Designing a minibinder against elongation factor Tu

The target is elongation factor Tu from Clostridia.

Target sequence: MDRKEIERGQVLAKPGSIKPHTKFNAEVYVLTKEEGGRHTPFFNGYRPQFYFRTTDVTGVAHLPEGVEMVMPGDNVKISIDLITPIAIEEGLRFAIREGGRTVGAGVVTGVRE

Starting binder sequence: GPEYYASEQDRYLMWEFYRKDPERFFRVYRRYAEKYGLSEDELAEAFGGYNEENFRELFKEMDEEDRRRRR

The two are predicted to dock like this:
């Protein structure tokens, strides 16, 4: 366990360490157009990048029951399914990005898988 | 140009919504103007430059393209 993939910020399979997950719930703020964010709403199935620490991971945003769209400037609770597992835990903050541009910010409120 | 407000992903997701329930899609579109006090022009801008008429044209084109690909 002292090979090159053991680096200073992430460790594999240690007791008590943050474990990789693909599915979590979050509360997010969507930046306004004036803040440099999206110009238009996003819908159920929105597929941006979720930026954790130093890594972008593509994922799918699922909107709550009764919520058909999310506007710039909204705060919303969403469920996120990542395409690749990453170490996450409740309280971890992240950015939502499109092509390297920040369009939102969030905090993990719970892990599902 | 004005079309850059509605990405390819955004148009696809709106089309998916429309396909499932066209009447509901337009009800949501119109209710949005009421919720935020938007004029017709402001509403269209918020939806990538589309009003109801050119949404129907867009979705008709997307339906036809989809049908051609399902041969």
């Amino acid at each position: 366990m002292d090979r090159k993939e053991i680096e200073r910020g992430q460790v594999l399979a240690k007791p008590g360490s943050i474990k990789p997950h693909t599915k979590f719930n979050a509360e997010v703020y969507v930046l306004t157009k004036e803040e440099g964010g999206r110009h238009t709403p996003f819908f159920n199935g929105y597929r941006p990048q979720f930026y954790f620490r130093t890594t972008d991971v593509t994922g799918v945003a699922h909107l709550p029951e009764g919520v058909e769209m999310v506007m710039p400037g909204d705060n919303v609770k969403i469920s996120i399914d990542l395409i690749t597992p990453i170490a996450i835990e409740e309280g971890l903050r992240f950015a939502i990005r499109e092509g390297g541009r920040t369009v939102g910010a969030g905090v993990v409120t719970g892990v599902r898988e | 140009g004005p079309e850059y407000y509605a990405s390819e992903q955004d148009r696809y997701l709106m089309w998916e919504f429309y396909r499932k329930d066209p009447e509901r899609f337009f009800r949501v579109y119109r209710r949005y103007a009421e919720k935020y006090g938007l004029s017709e022009d402001e509403l269209a801008e918020a939806f990538g430059g589309y009003n109801e008429e050119n949404f129907r044209e867009l979705f008709k084109e997307m339906d036809e393209e989809d049908r051609r690909r399902r041969r």

All structures and binding outcomes here are computed predictions, with no experiment behind them.

1. What does M14->W + F17->N + G48->N do to the starting binder? It is predicted to be harmful. In the parent sequence, binder M14 and F17 both lie against target F43, F17 also meets target E68, and loop residue G48 grazes target T40. The mutant cannot be placed reliably on the target. A disturbed hydrophobic fit around F43 is a plausible cause, though the three effects cannot be separated, and none of the mutations is kept.

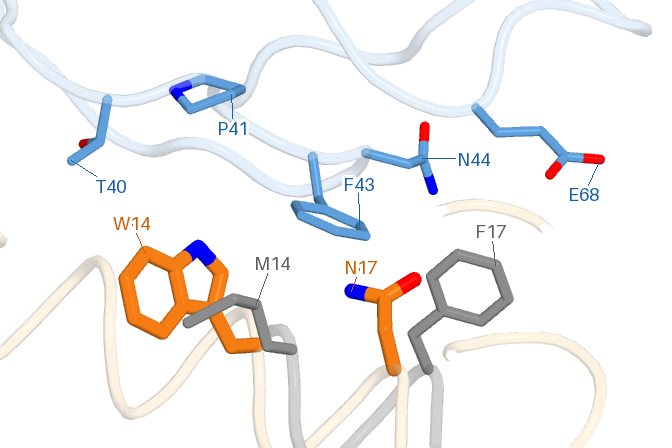
Binder F17->N and M14->W near target T40, P41, F43 and E68, with old side chains gray, new ones orange and target residues blue. Throughout, dashed lines are the polar contacts of just the one model drawn; some don't hold up in repeat predictions, and the text doesn't count them.

2. How does F17->S fare alone? Predicted affinity is lower, so F17 stays. Its ring reaches from the binder's first helix to target F43 and E68, whereas the serine mutant has no dependable binding geometry. A small polar side chain probably cannot cover the aromatic surface of F43 as phenylalanine does.

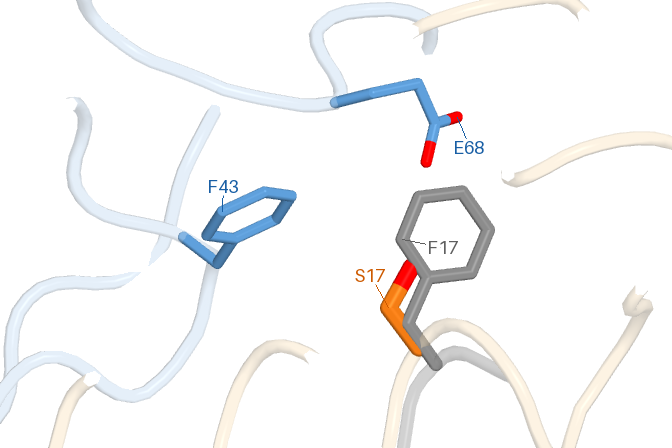
Binder F17->S beside target F43 and E68.

3. What about Y32->I, in the binder's second helix? It is predicted to destabilize the complex and is dropped. Binder Y32 rests against target M69 and M71, and with isoleucine the binder's placement becomes uncertain. Methionines often pair well with aromatic rings, so a shorter, branched side chain may be a poor substitute despite being hydrophobic.

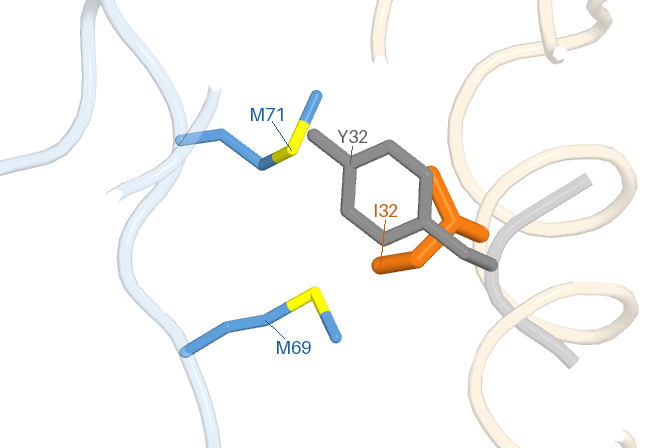
Binder Y32->I beside target M69 and M71.

4. What follows from Q9->D + L13->T + Y32->W? Predicted affinity is far lower, and the parent sequence stands. Binder Q9 lies along target R47 and hydrogen-bonds to its backbone, L13 contacts target G45 and Y46, and Y32 meets the two target methionines. The mutant gives no trustworthy structure to compare. Shorter polar residues may lose the first-helix contacts, and tryptophan may crowd the methionines, but no single mutation can be blamed.

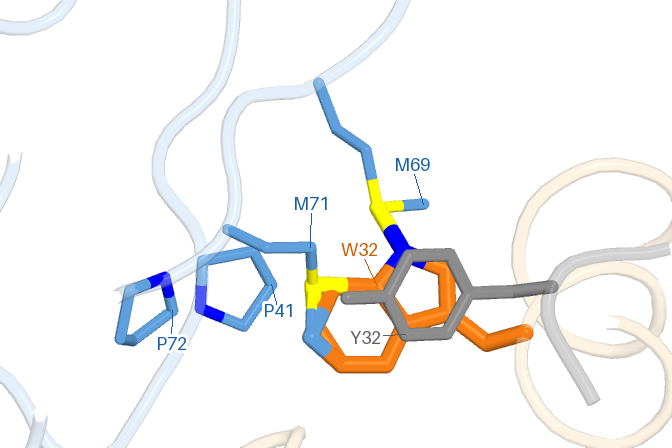
Binder Y32->W among target P41, M69, M71 and P72.

5. Does Y5->H + L13->V help or hurt? The pair is predicted to be harmful and is discarded. Binder Y5, in a loop, has no lasting contact with the target, while L13 sits against target G45 and Y46. Valine has less reach than leucine and suits a helix less well, which could matter, but the mutant's position is too uncertain to confirm this.

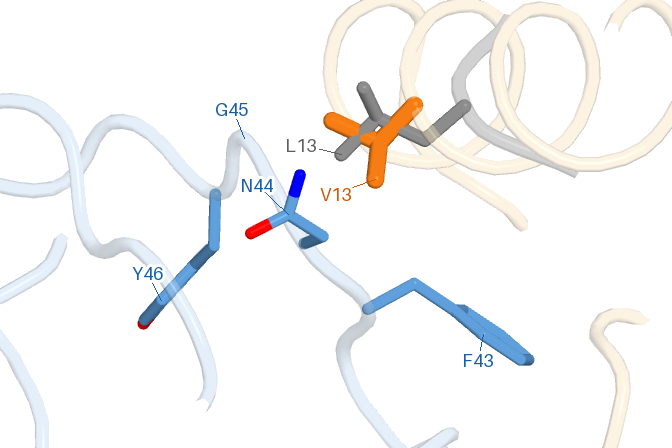
Binder L13->V near target F43, N44, G45 and Y46.

6. What is the effect of Y36->R? It is predicted to be helpful, and R36 enters the parent sequence. The tyrosine, in the binder's second helix, brushes target M71 and D74, while the arginine only brushes M71. These contacts do not explain the gain. A positive charge in the neighborhood of acidic D74 may be favorable, although this model shows no salt bridge between them.

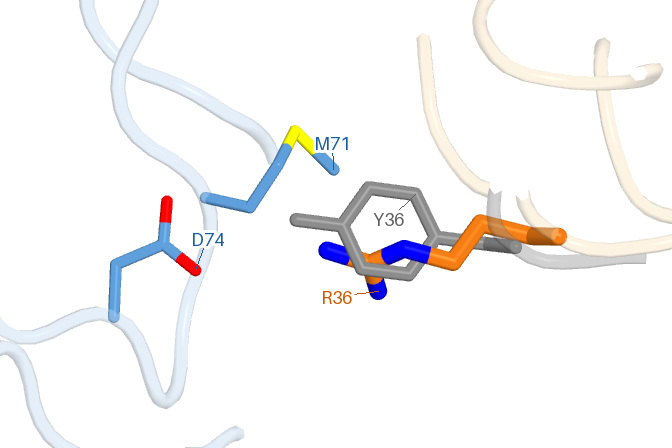
Binder Y36->R near target M71 and D74.

7. How does the binder respond to L13->E? Its predicted affinity is lower, so leucine remains. Binder residue 13 trades its contacts with target G45 and Y46 for a salt bridge to target R38, but also comes near the negative charge of target E98. The binder shifts: its Q9 leaves target R47, its D10 loses a hydrogen bond to target T40, its D10 and M14 settle against T40, and its Y5 meets target H39. The lost contacts and charge repulsion seem to outweigh the gains in this setting.

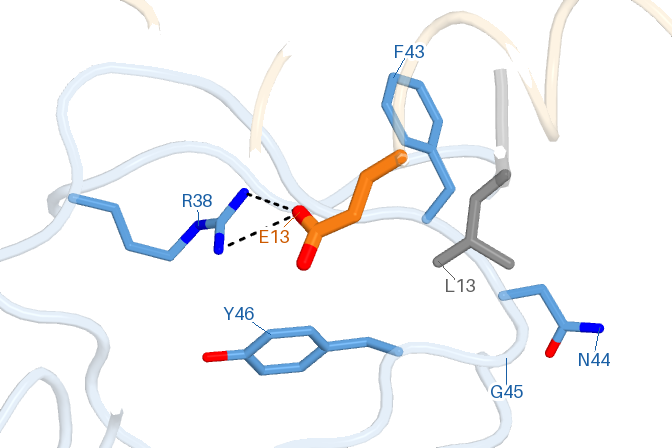
Binder L13->E with target R38, F43, G45 and Y46.

8. What happens with L13->E + V28->E + A46->L? The combination is predicted to stabilize the complex, and all three mutations are carried forward. Binder E13 again pairs with target R38, and the binder again shifts, giving up target R47 and the hydrogen bond to target T40. Binder D10 now leans on T40, and Y5 gains contact and a backbone hydrogen bond with target H39. Binder E28 touches target E68 and M69, as valine does. In the third helix, A46 only skims target H39, T40 and P41, whereas L46 nestles against target M71 and P72. Since L13->E alone is unfavorable, its companions presumably make the difference. The new hydrophobic contact is the likeliest reason, though no mutant isolates it.

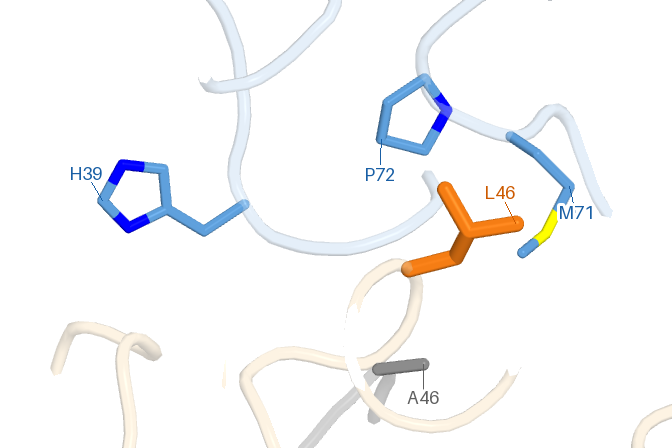
Binder A46->L near target H39, M71 and P72.

9. Where does R31->T + L46->I lead? It leads to much lower predicted affinity, and both mutations are rejected. Binder R31 has no persistent target partner, while L46 contacts target M71 and P72. No reliable arrangement emerges for the mutant. Both new residues branch close to the backbone, which can strain a helix, and isoleucine may also fit this surface less well than leucine.

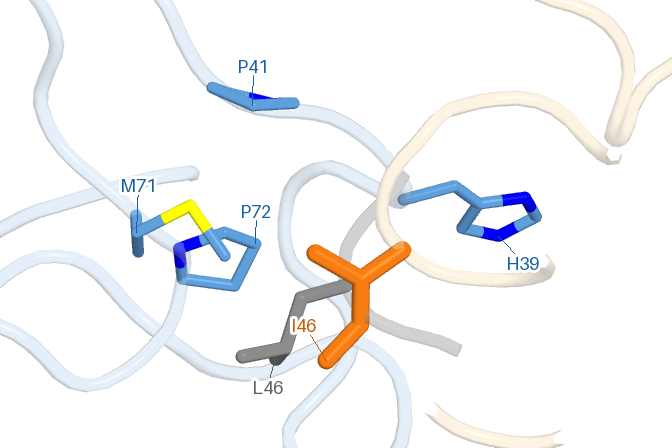
Binder L46->I with target H39, P41, M71 and P72.

10. How does D10->E + Y32->F compare with the parent sequence? Predicted affinity is higher, and the mutant becomes the new parent sequence. Binder D10 forms a salt bridge with target R38 and touches target T40. The longer E10 instead hydrogen-bonds to the backbone of target H39 and lies against H39 and T40. Binder F32 keeps both target methionine contacts but loses tyrosine's hydrogen bond to the M69 backbone, and binder L46 slips off target P72. Glutamate's extra reach may repay these losses, but either mutation could be responsible.

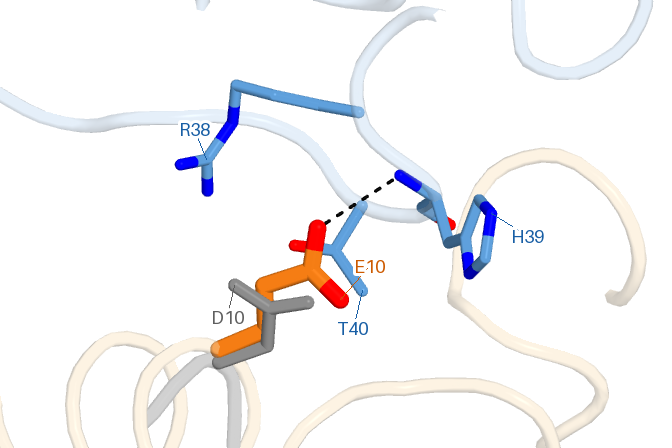
Binder D10->E beside target R38, H39 and T40.

11. What comes of Y12->R + F55->L? The pair is predicted to be helpful and is kept. Binder positions 12 and 55, in the first and fourth helices, make no consistent contact with the target before or after, so the contacts offer no explanation. An effect on the binder's own fold or overall charge is possible.

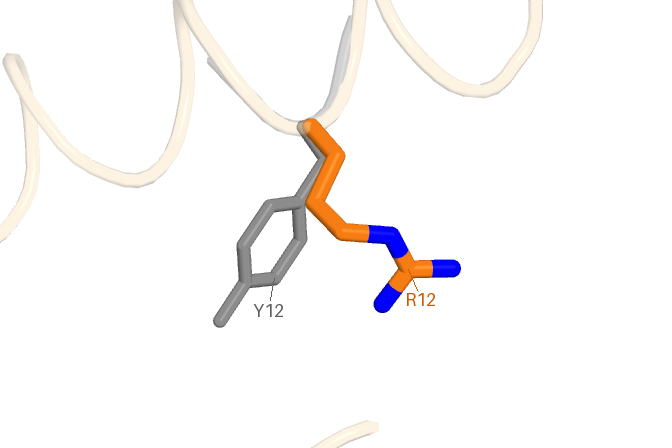
Binder Y12->R, with no target residue close enough to be drawn.

12. What does E10->I + F17->V do? It is predicted to destabilize the complex severely, leaving the parent sequence unchanged. Binder E10 holds the backbone of target H39, and F17 spans target F43, E68 and M69. The mutant has no convincing docked position. Isoleucine's side chain cannot form a hydrogen bond and valine covers less surface than a ring, so two anchors are probably weakened together.

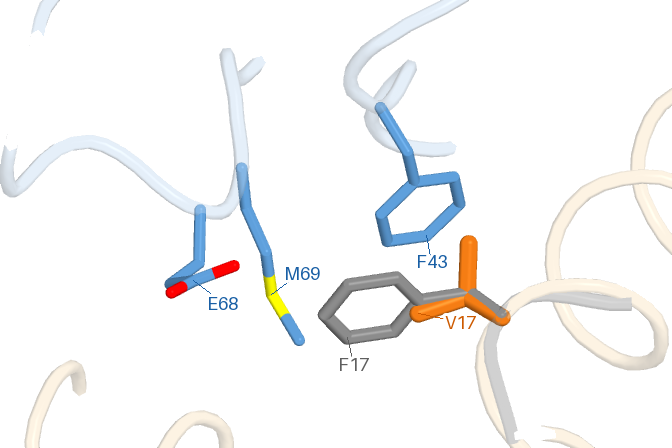
Binder F17->V, laid onto the parent sequence's pose, near target F43, E68 and M69.

13. How does E10->D + E28->P + E45->G turn out? It is predicted to be very harmful and is set aside. In the parent sequence, binder E10 engages target H39 and T40, E28 meets target E68 and M69, and E45 lightly touches H39. The mutant's contacts cannot be read with confidence. Aspartate at position 10 is tolerated in earlier designs, so suspicion falls more on placing proline in the second helix and glycine in the third, as both tend to disrupt helices.

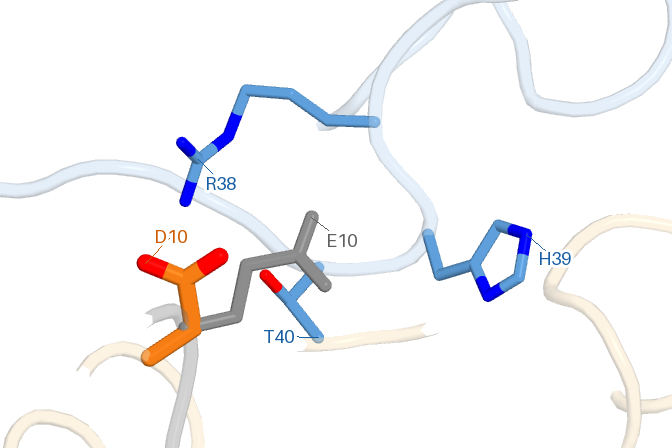
Binder E10->D beside target R38, H39 and T40.

14. What is the result of R24->H + L46->Q + G48->N? Predicted affinity falls steeply, and nothing is retained. Binder R24 forms a salt bridge with target E68, L46 rests on target M71, and G48 shares a backbone-to-backbone hydrogen bond with target H39. With no well-defined complex for the mutant, the causes are inferred. Histidine is shorter than arginine and mostly neutral, glutamine is polar, and asparagine may hinder the close approach that glycine allows.

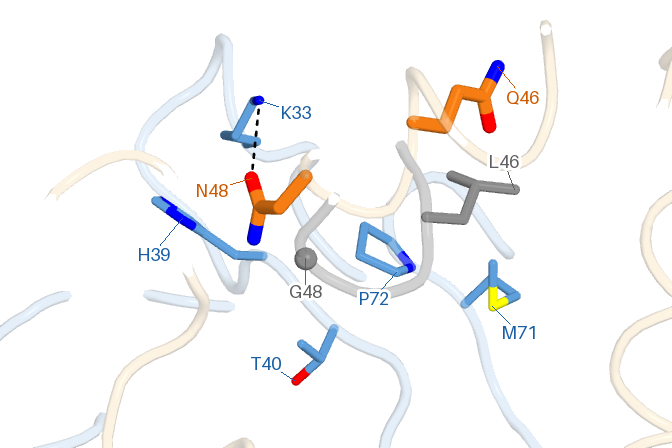
Binder L46->Q and G48->N near target K33, H39, T40, M71 and P72.

15. And R24->A + L46->V? This mutant is predicted to destabilize the complex and is not adopted. Binder A24 loses the salt bridge to target E68, and V46 gives up target M71 for glancing contacts with target H39, T40, P41 and P72. Binder F25 gains a contact with target F43, apparently too little to make up for the two shortened side chains.

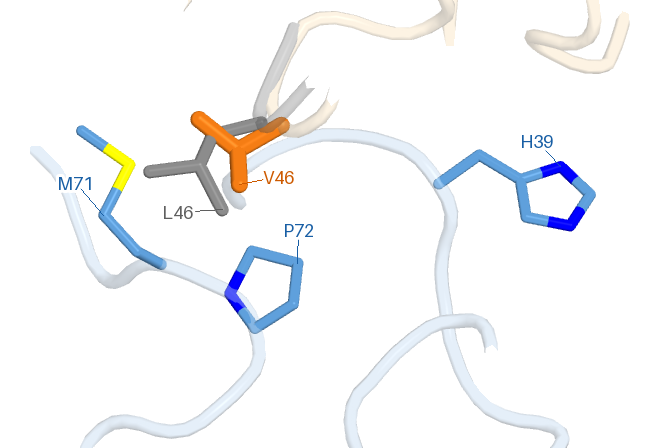
Binder L46->V near target H39, M71 and P72.

16. Which way does E10->T + F47->Y move the prediction? It is predicted to be strongly harmful, so the parent sequence is kept. Binder F47 reaches from a loop into the hydrophobic patch of target P41, M69 and M71, while E10 bonds to the backbone of target H39. How the mutant would sit is unresolved. Threonine may be too short for that bond, and tyrosine's hydroxyl may be costly to bury.

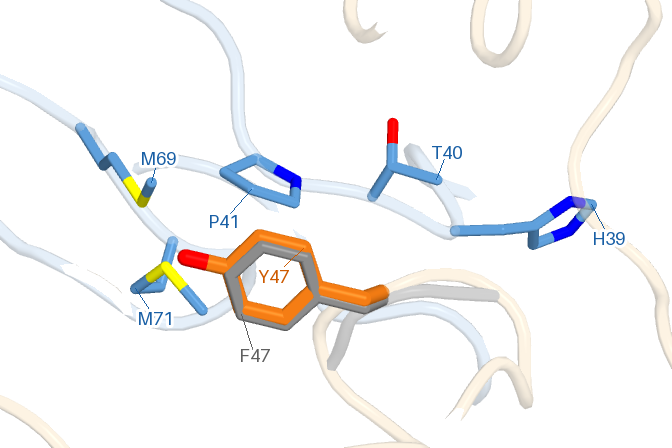
Binder F47->Y, laid onto the parent sequence's pose, near target H39, T40, P41, M69 and M71.

The best design overall is mutant 11, whose predicted affinity is far higher than that of the starting binder. It carries D10->E + Y12->R + L13->E + V28->E + Y32->F + Y36->R + A46->L + F55->L.

Final binder sequence: GPEYYASEQERREMWEFYRKDPERFFREYRRFAEKRGLSEDELAELFGGYNEENLRELFKEMDEEDRRRRR

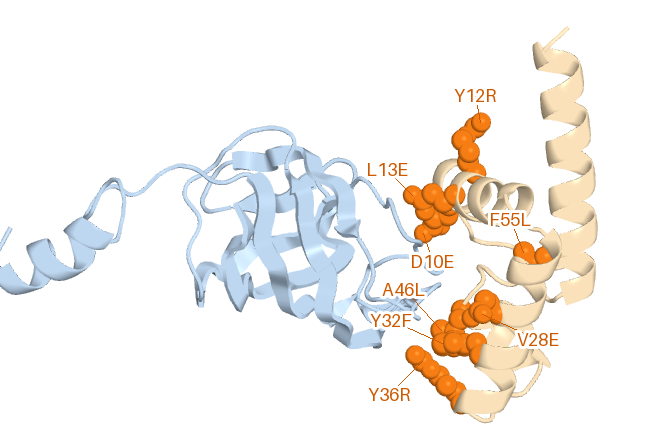
The whole final complex, with the target pale blue, the binder pale orange and side chains that differ from the start as orange spheres.

The predictions favor a binder that covers the target's hydrophobic P41, F43, M69 and M71 with well-fitted nonpolar side chains. In the final model, binder M14 and F17 cover F43, binder F17, F25 and F47 meet M69, and binder F32, L46 and F47 gather around M71, with F47 also reaching P41. Phenylalanine at binder positions 17, 32 and 47 with leucine at 46 is the preferred set among those tried.

Around this core, the predictions favor long charged side chains and hydrogen bonds to the target's backbone. Binder E13 pairs with target R38, R24 with target E68, and, in the final model, R36 with target D74. Binder Y5, E10 and G48 all hydrogen-bond with target H39. Binder E13 lies near the like charge of target E98, and it appears in a favorable mutant only alongside E28 and L46.

The predictions argue against shrinking binder F17 or replacing the ring at position 32 with isoleucine. Less certainly, because the mutations come in groups, they also disfavor isoleucine, valine or glutamine at 46, isoleucine or threonine at 10, loss of R24, a hydroxyl on F47, asparagine at 48, and proline or glycine within the helices.